The target was the chemotaxis protein CheW from Pleionea: MIKSLDNHQYLSFLIEEEEYCVNILTVQEIRGWEKTKPIPNSPSYVKGVVNLRGNVIPIVDLRLRFGVQQQEYTATTVVIYLRVQTSSKQQVIGVVVDAVSEVYTIEPNELKPCPEFIGAVDVQYLDAIAVVNESMVAVINMDKVFDIRELQQLAVA

The starting design was an 81-residue minibinder: SSVAEKFEDLVINVLKFGSPEVRIKVFVALYSQFPEEDRQEIKEILEDDDILEEFLEEARKKLTEDQFEELLEIIEKILKQ

Here is the predicted structure of the unmutated complex.
Amino acid sequence: MIKSLDNHQYLSFLIEEEEYCVNILTVQEIRGWEKTKPIPNSPSYVKGVVNLRGNVIPIVDLRLRFGVQQQEYTATTVVIYLRVQTSSKQQVIGVVVDAVSEVYTIEPNELKPCPEFIGAVDVQYLDAIAVVNESMVAVINMDKVFDIRELQQLAVA
Amino acid sequence: SSVAEKFEDLVINVLKFGSPEVRIKVFVALYSQFPEEDRQEIKEILEDDDILEEFLEEARKKLTEDQFEELLEIIEKILKQ
């Protein structure tokens, strides 16, 4: 029997060569890009919805959210599906990133407060940084990046 | 969808990105989040020689040779548990 993961592992990914991560327990799955059904009147970074095993899931492009130029979507384009928490329920969103990078174990005492802005993602959207294998990785808080309740309403409308 | 379809999706999608070592780490992390009941069902499915052979033939159509070797490592890890 595989033991459950503790909450100290992080999945990292790239935006413009910079490394960001989320707690791996929030990751539901990783898939290639699939054509979305567009949502009228949504922000440009909201690419629409997909149907994943009967669940309607909004897809957002994290690179576009931070002003990085859009690339063409192909079957090798990476989408990370994340469990995000609202006040009353858990929801899944898919986020498009440039690439998956690593799985790190980062102990809580290795997480440091963010310095001033030094990358594509503004520090207001970050929970912490850590130095792993001589590289800096930033922990991103998706609740700060997206209005999850708005995304949920758009996906149902 | 069945548990077997969910497992196949996980394997095929994870093996499309990162280095071989990263792919295995990501697979292990995500697979461990499956309910224990689902993991046990997958193990029983993979222990059936006929079903395993069919799964591997379908996977070979979708994977490069290196990715297929990684799949074999993943299956070995699951069966050892």

The site lay mainly on the target's strands. The binder's first helix faced target Arg31 and Arg53, the following loop rested on Ile30 and Val100, and the second helix ran from Ser101, Glu102 and Val103 to Ile24, Leu25 and Val27. All structures and binding effects here were computed, and none was tested by experiment. Each variant was built on, and compared with, the best design so far, called the incumbent. Every edit refers to the binder.

## Variant 1: V22H and V26Y

In the binder's second helix, Val22 packed against target Ser101 and Glu102, and Val26 against Val103. With V22H and V26Y in place, the binder was predicted to underperform the incumbent. No reliable bound arrangement emerged, perhaps because rings were too bulky to lie against this strand.

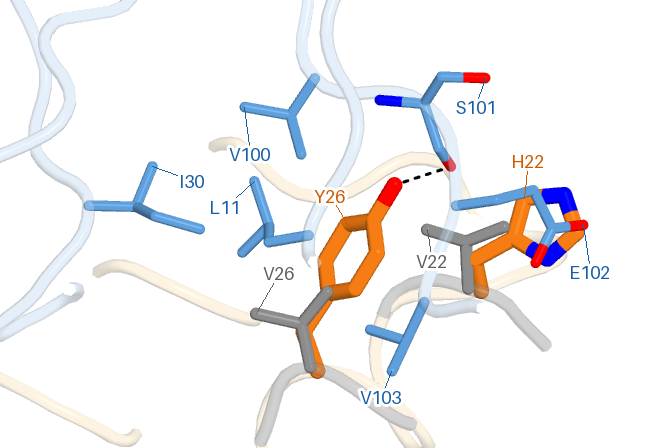
V22H and V26Y near target Ser101, Glu102 and Val103, with old side chains gray, new ones orange and target residues blue. Each close-up shows one of several predicted models, with close polar atoms joined by dashes; the discussion ignores those that don't recur across predictions.

## Variant 2: S1E and Q33V

Binder Ser1 grazed target Arg53, while Gln33 lay against Leu25 and hydrogen-bonded to Arg83 and the Ile24 backbone. Introduced together, S1E and Q33V left predicted affinity about the same, and the incumbent stayed. Val33 retained only the packing. The binder shifted, losing its Asp9 salt bridge to target Arg31 but gaining contacts with Leu11, Val100 and Val103, which may have compensated.

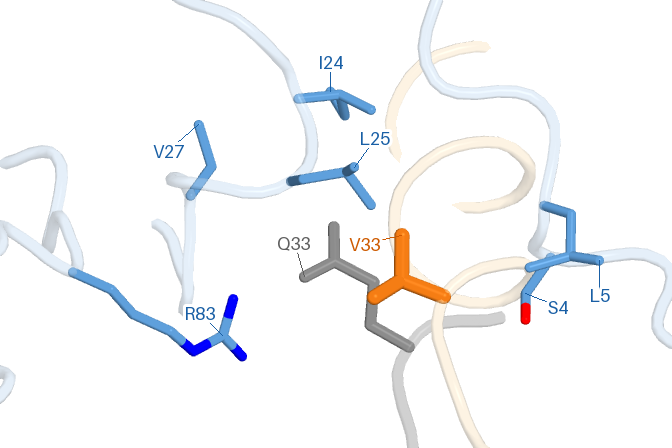
Q33V near target Ile24, Leu25 and Arg83.

## Variant 3: K6E and L10V

In the first helix, binder Lys6 brushed target Arg53, and Leu10 had no lasting contact. In silico, the K6E and L10V variant's affinity improved greatly, and it became the incumbent. Glu6 packed against Arg53 and formed a salt bridge, while Val10 lightly touched Glu29 and Arg53. Replacing a like charge with an opposite one plausibly helped, although neither edit was tested alone. The gain came despite binder Asp9 nearing target Glu29 and Lys25 losing its bridge to target Glu102.

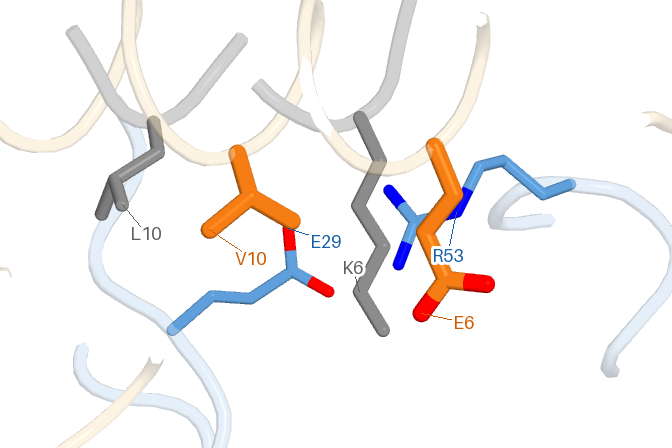
K6E and L10V beside target Glu29 and Arg53.

## Variant 4: D9N and V28A

Binder Asp9 formed salt bridges with target Arg31 and Arg53, and Val28 rested on target Leu5. With D9N and V28A in place, predicted binding fell sharply, and the placement became uncertain. Losing either the charge or the nonpolar bulk could have been responsible.

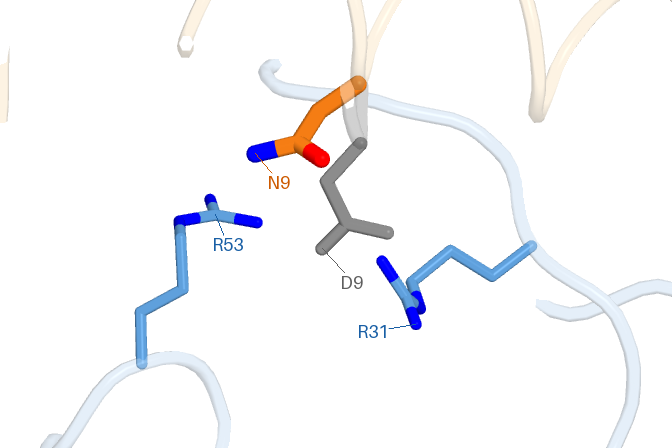
D9N beside target Arg31 and Arg53.

## Variant 5: V10N and K77L

Binder Val10 skimmed target Glu29 and Arg53, and Lys77, in the fifth helix, skimmed Ile2. V10N with K77L weakened modeled binding. Asn10 hydrogen-bonded to the backbone of target Gln28, and Leu77 found no steady partner. The new bond may not have repaid the cost of drawing an amide out of water.

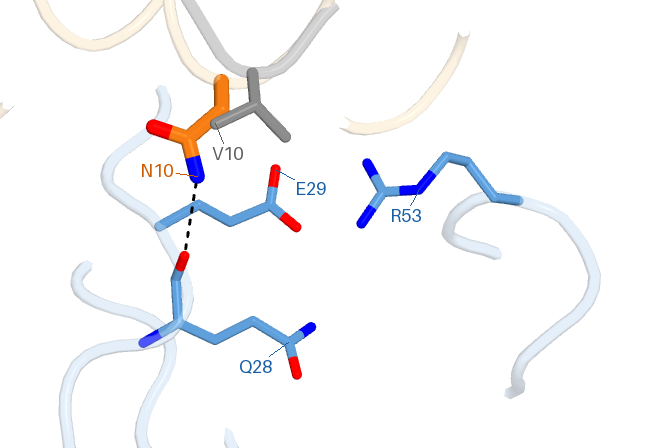
V10N near target Gln28, Glu29 and Arg53.

## Variant 6: S32A and Q33K

Binder Ser32 just reached target Leu5, while Gln33 packed on Leu25 and hydrogen-bonded to Arg83. The binder carrying S32A and Q33K was predicted to fall far short of the incumbent. Ala32 still grazed Leu5, and Lys33 traded the Arg83 bond for bonds to the Leu25 and Val27 backbone. A positive charge near that arginine may have been unfavorable.

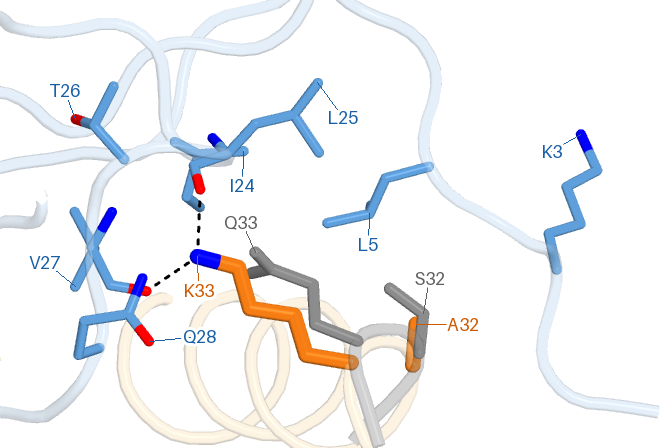
S32A and Q33K near target Leu5, Leu25 and Val27.

## Variant 7: F27W and S32I

Binder Phe27 and Ser32 lightly touched target Ile2 and Leu5, respectively. With F27W and S32I, the model appeared to bind far less well than the incumbent. Ile32 packed against Leu5, while Trp27 had no steady target contact. These small changes did not explain so large a decline.

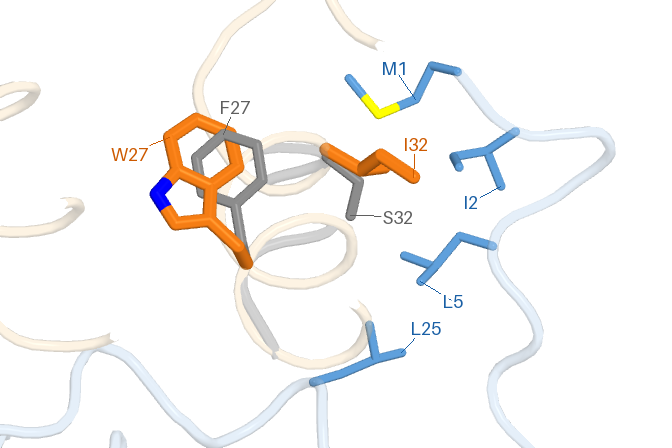
F27W and S32I near target Ile2 and Leu5.

## Variant 8: A29M and Q81M

Binder Ala29 sat against target Leu5 and Ile24, and the terminal Gln81 against Met1. Introducing A29M and Q81M severely compromised predicted affinity. The complex could not be modeled with confidence, possibly because methionine overfilled the space that alanine had occupied.

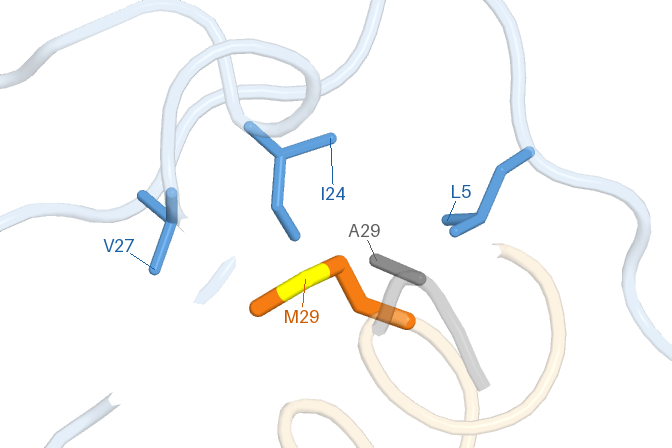
A29M near target Leu5, Ile24 and Val27.

## Variant 9: F17N and G18E

In the binder's loop, Phe17 nestled among target Ile30, Arg31, Gly32, Thr76 and Val78, and Gly18 brushed Val100. The computed affinity of the F17N and G18E variant declined steeply, with no dependable binding position. Asparagine probably could not replace the ring's broad nonpolar surface, and losing glycine may have strained the loop.

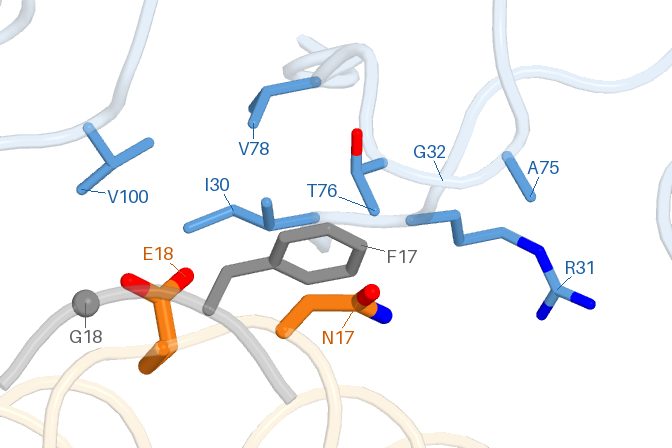
F17N and G18E near target Ile30, Arg31, Val78 and Val100.

## Variant 10: G18K and A29Y

Binder Gly18 lay at the edge of target Val100, and Ala29 against Leu5 and Ile24. With G18K and A29Y in place, modeled binding dropped greatly, and the docking was unresolved. Both positions had now been enlarged in different ways, suggesting that one or both had little room.

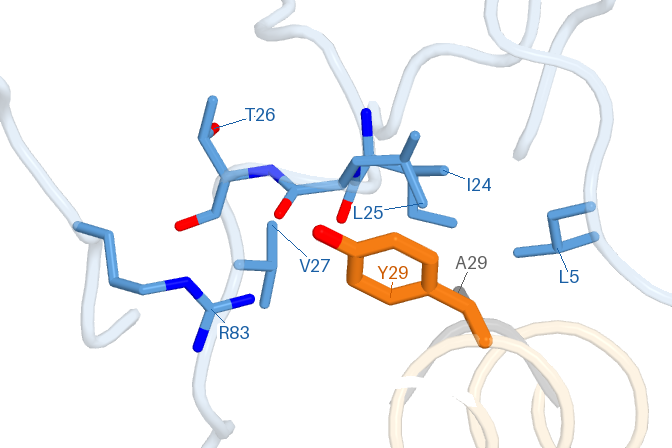
A29Y laid onto the earlier design's pose, near target Leu5 and Ile24.

## Variant 11: E6W and A29F

Binder Glu6 paired with target Arg53, and Ala29 packed on Leu5 and Ile24. E6W with A29F greatly weakened predicted binding and left no trustworthy complex. Tryptophan could not supply the salt bridge, and phenylalanine may have crowded the target, as methionine and tyrosine might have before it.

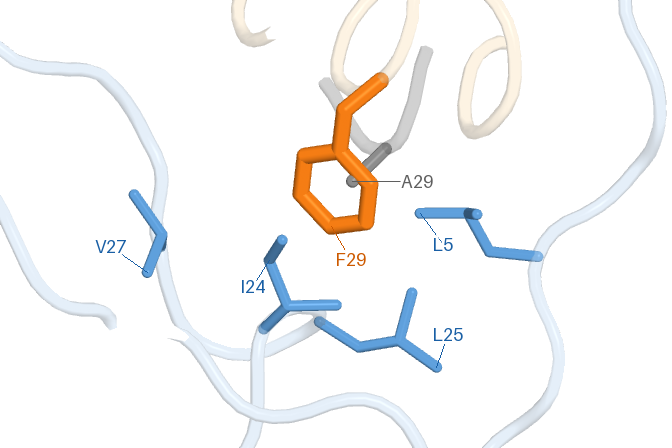
A29F laid onto the earlier design's pose, near target Leu5 and Ile24.

## Variant 12: D9E and I78V

Binder Asp9 bridged target Arg31 and Arg53 close to Glu29, and Ile78 grazed Ile2. The binder carrying D9E and I78V was expected to bind far worse than the incumbent. Glu9 kept the same charge interactions, while Val78 and binder Tyr31 lost touch with target Ile2. The contacts offered no clear reason for so large a loss.

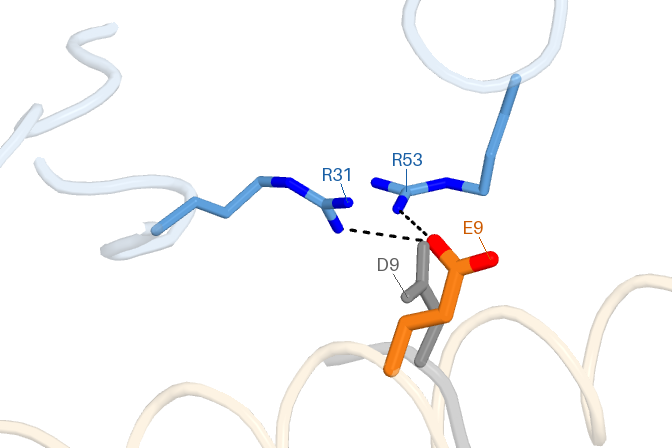
D9E beside target Arg31 and Arg53.

## Variant 13: N13D and F17S

Binder Asn13 leaned on target Arg31, and Phe17 covered the neighboring patch around Ile30 and Val78. With N13D and F17S, the modeled binder appeared far weaker than the incumbent and could not be placed reliably. An acid beside arginine can be favorable, but any such benefit was probably outweighed by removing the ring.

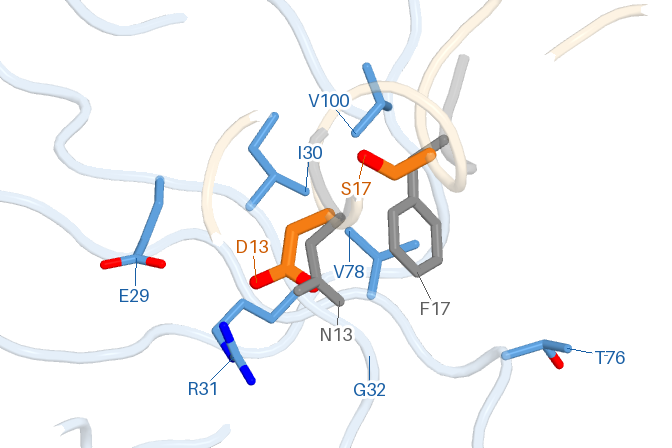
N13D and F17S laid onto the earlier design's pose, near target Ile30, Arg31 and Val78.

## Variant 14: S19P and Q33N

Binder Ser19, in the loop, had no steady target contact, while Gln33 met target Leu25 and hydrogen-bonded to Arg83. Introducing S19P and Q33N improved predicted affinity, and this variant became the incumbent. Pro19 packed against target Ser101 and may have stiffened the approach to the second helix. Asn33 only brushed Leu25, Val27 and Arg83, and binder Tyr31 left target Ile2. The edits' separate contributions were unknown, but the Arg83 bond seemed dispensable.

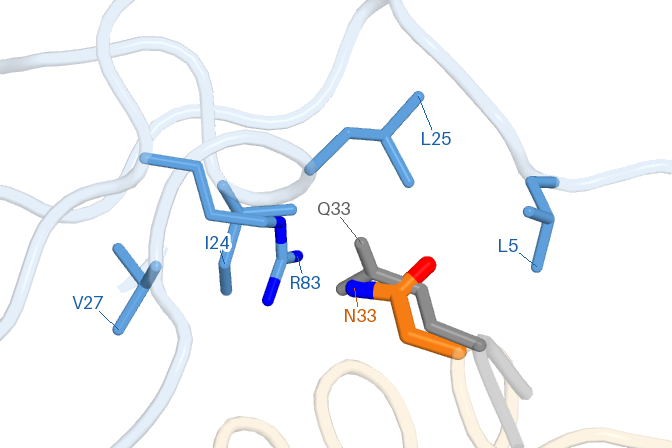
Q33N near target Leu25, Val27 and Arg83.

## Variant 15: N13I and E36M

Binder Asn13 packed on target Arg31, whereas Glu36, in the third helix, had no regular partner on the target. In silico, the N13I and E36M variant's affinity declined markedly, and no convincing complex formed. Branched, nonpolar isoleucine may have fitted poorly against the arginine, though Met36 could also have contributed.

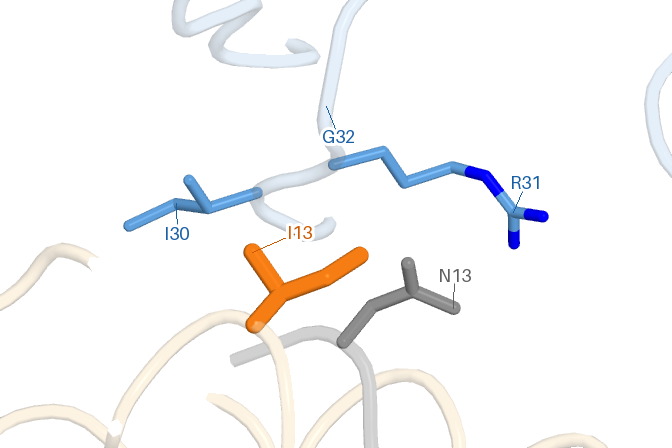
N13I near target Ile30, Arg31 and Gly32.

## Variant 16: D9S and N33G

Binder Asp9 bridged target Arg31 and Arg53, and Asn33 skimmed Leu25, Val27 and Arg83. With D9S and N33G in place, predicted binding fell. Ser9 hydrogen-bonded to both arginines and Glu29, and Gly33 lost contact. Binder Glu6 lost its salt bridge and Phe17 part of its packing, while new contacts reached target Leu11, Val100 and Val103. These gains apparently did not make up for the losses.

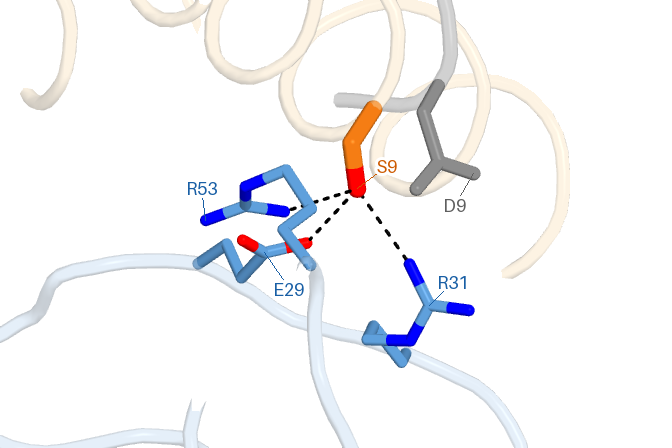
D9S beside target Glu29, Arg31 and Arg53.

## Variant 17: D9N and L30Y

Binder Asp9 paired with the same arginines, and Leu30 rested on target Val27 and Gln28. D9N with L30Y greatly weakened computed binding, leaving the binder's position in doubt. Both variants containing D9N had fared this way, which implicated the lost charge without clearing the larger tyrosine.

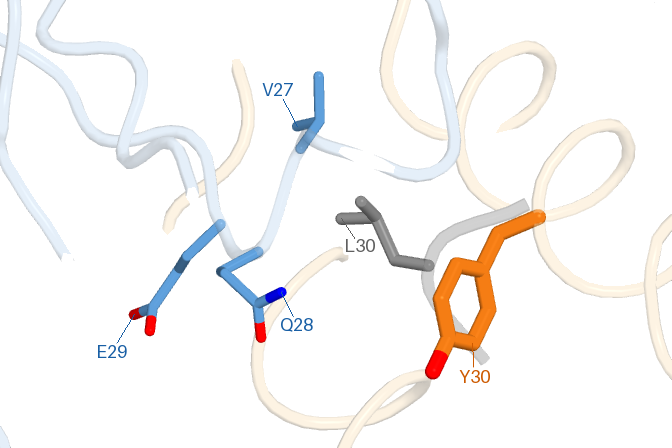
L30Y near target Val27, Gln28 and Glu29.

## Variant 18: V10E and E36L

In this incumbent, binder Val10 packed against target Glu29, while Glu36 had no steady contact. The binder carrying V10E and E36L was predicted to trail the incumbent by far, and gave no credible bound structure. Glu10 may have been repelled by Glu29, although a nonpolar residue at position 36 had also accompanied an earlier steep decline.

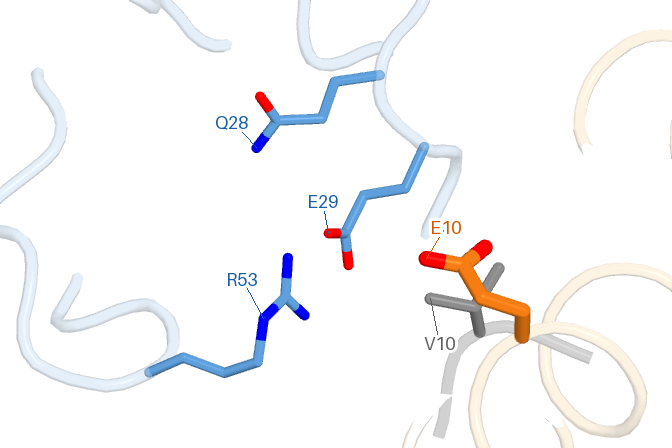
V10E near target Gln28, Glu29 and Arg53.

## Variant 19: E21M and S32M

Binder Glu21 lay near the like-charged target Glu102, and Ser32 no longer had a steady contact. With E21M and S32M, the model appeared to bind much more weakly than the incumbent. Met21 made no lasting contact, while Met32 packed on target Ile2, Lys3 and Leu5. Binder Asn33 settled onto target Leu25, but Phe17 lost Ile30 and Val78, so the new packing may have come at the expense of a more valuable site.

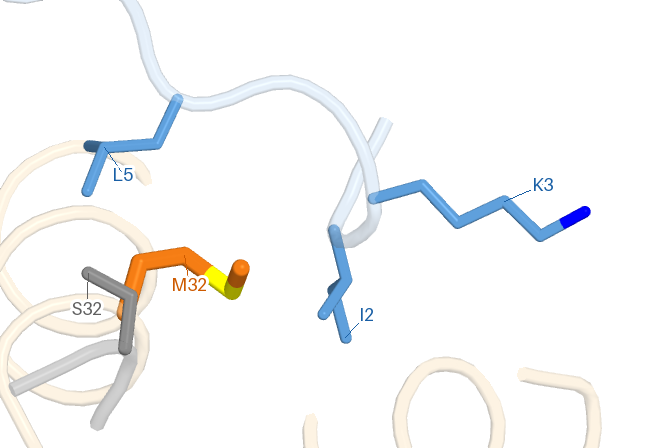
S32M near target Ile2, Lys3 and Leu5.

## What the predictions favored

The best design was variant 14, which carried K6E, L10V, S19P and Q33N and was predicted, with a confidently modeled interface, to bind far better than the start: SSVAEEFEDVVINVLKFGPPEVRIKVFVALYSNFPEEDRQEIKEILEDDDILEEFLEEARKKLTEDQFEELLEIIEKILKQ

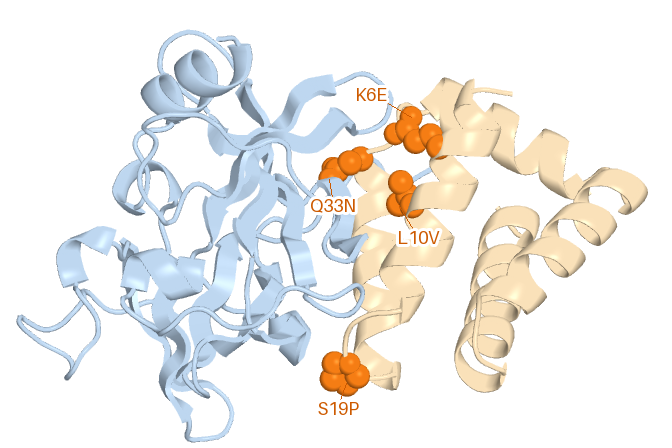
The final complex, with the target pale blue, the binder pale orange and side chains differing from the start as orange spheres.

Because edits came in pairs, the preference at each position remained an inference. The predictions favored acids facing target Arg31 and Arg53, specifically binder Glu6 and Asp9. Beside them, they favored compact, nonpolar Val10 against target Glu29 and Asn13 against Arg31. In the loop, they favored aromatic Phe17 on the patch around target Ile30 and Val78, followed by Gly18, with Pro19 against Ser101.

Along the second helix, modest side chains suited the target: Val22 against Glu102, Ala29 against Ile24, and Leu30 against Val27 and Gln28. Binder Lys25 packed on target Val103 and again bridged Glu102 in the final model, and a short amide was accommodated at position 33.

The predictions argued against replacing binder Asp9, even with glutamate, removing the Phe17 ring, placing polar or acidic residues at position 10, or adding bulk at positions 18, 22, 26 and 29. Nonpolar replacements at positions 32 and 36 also accompanied large predicted losses, even when they added packing on the target.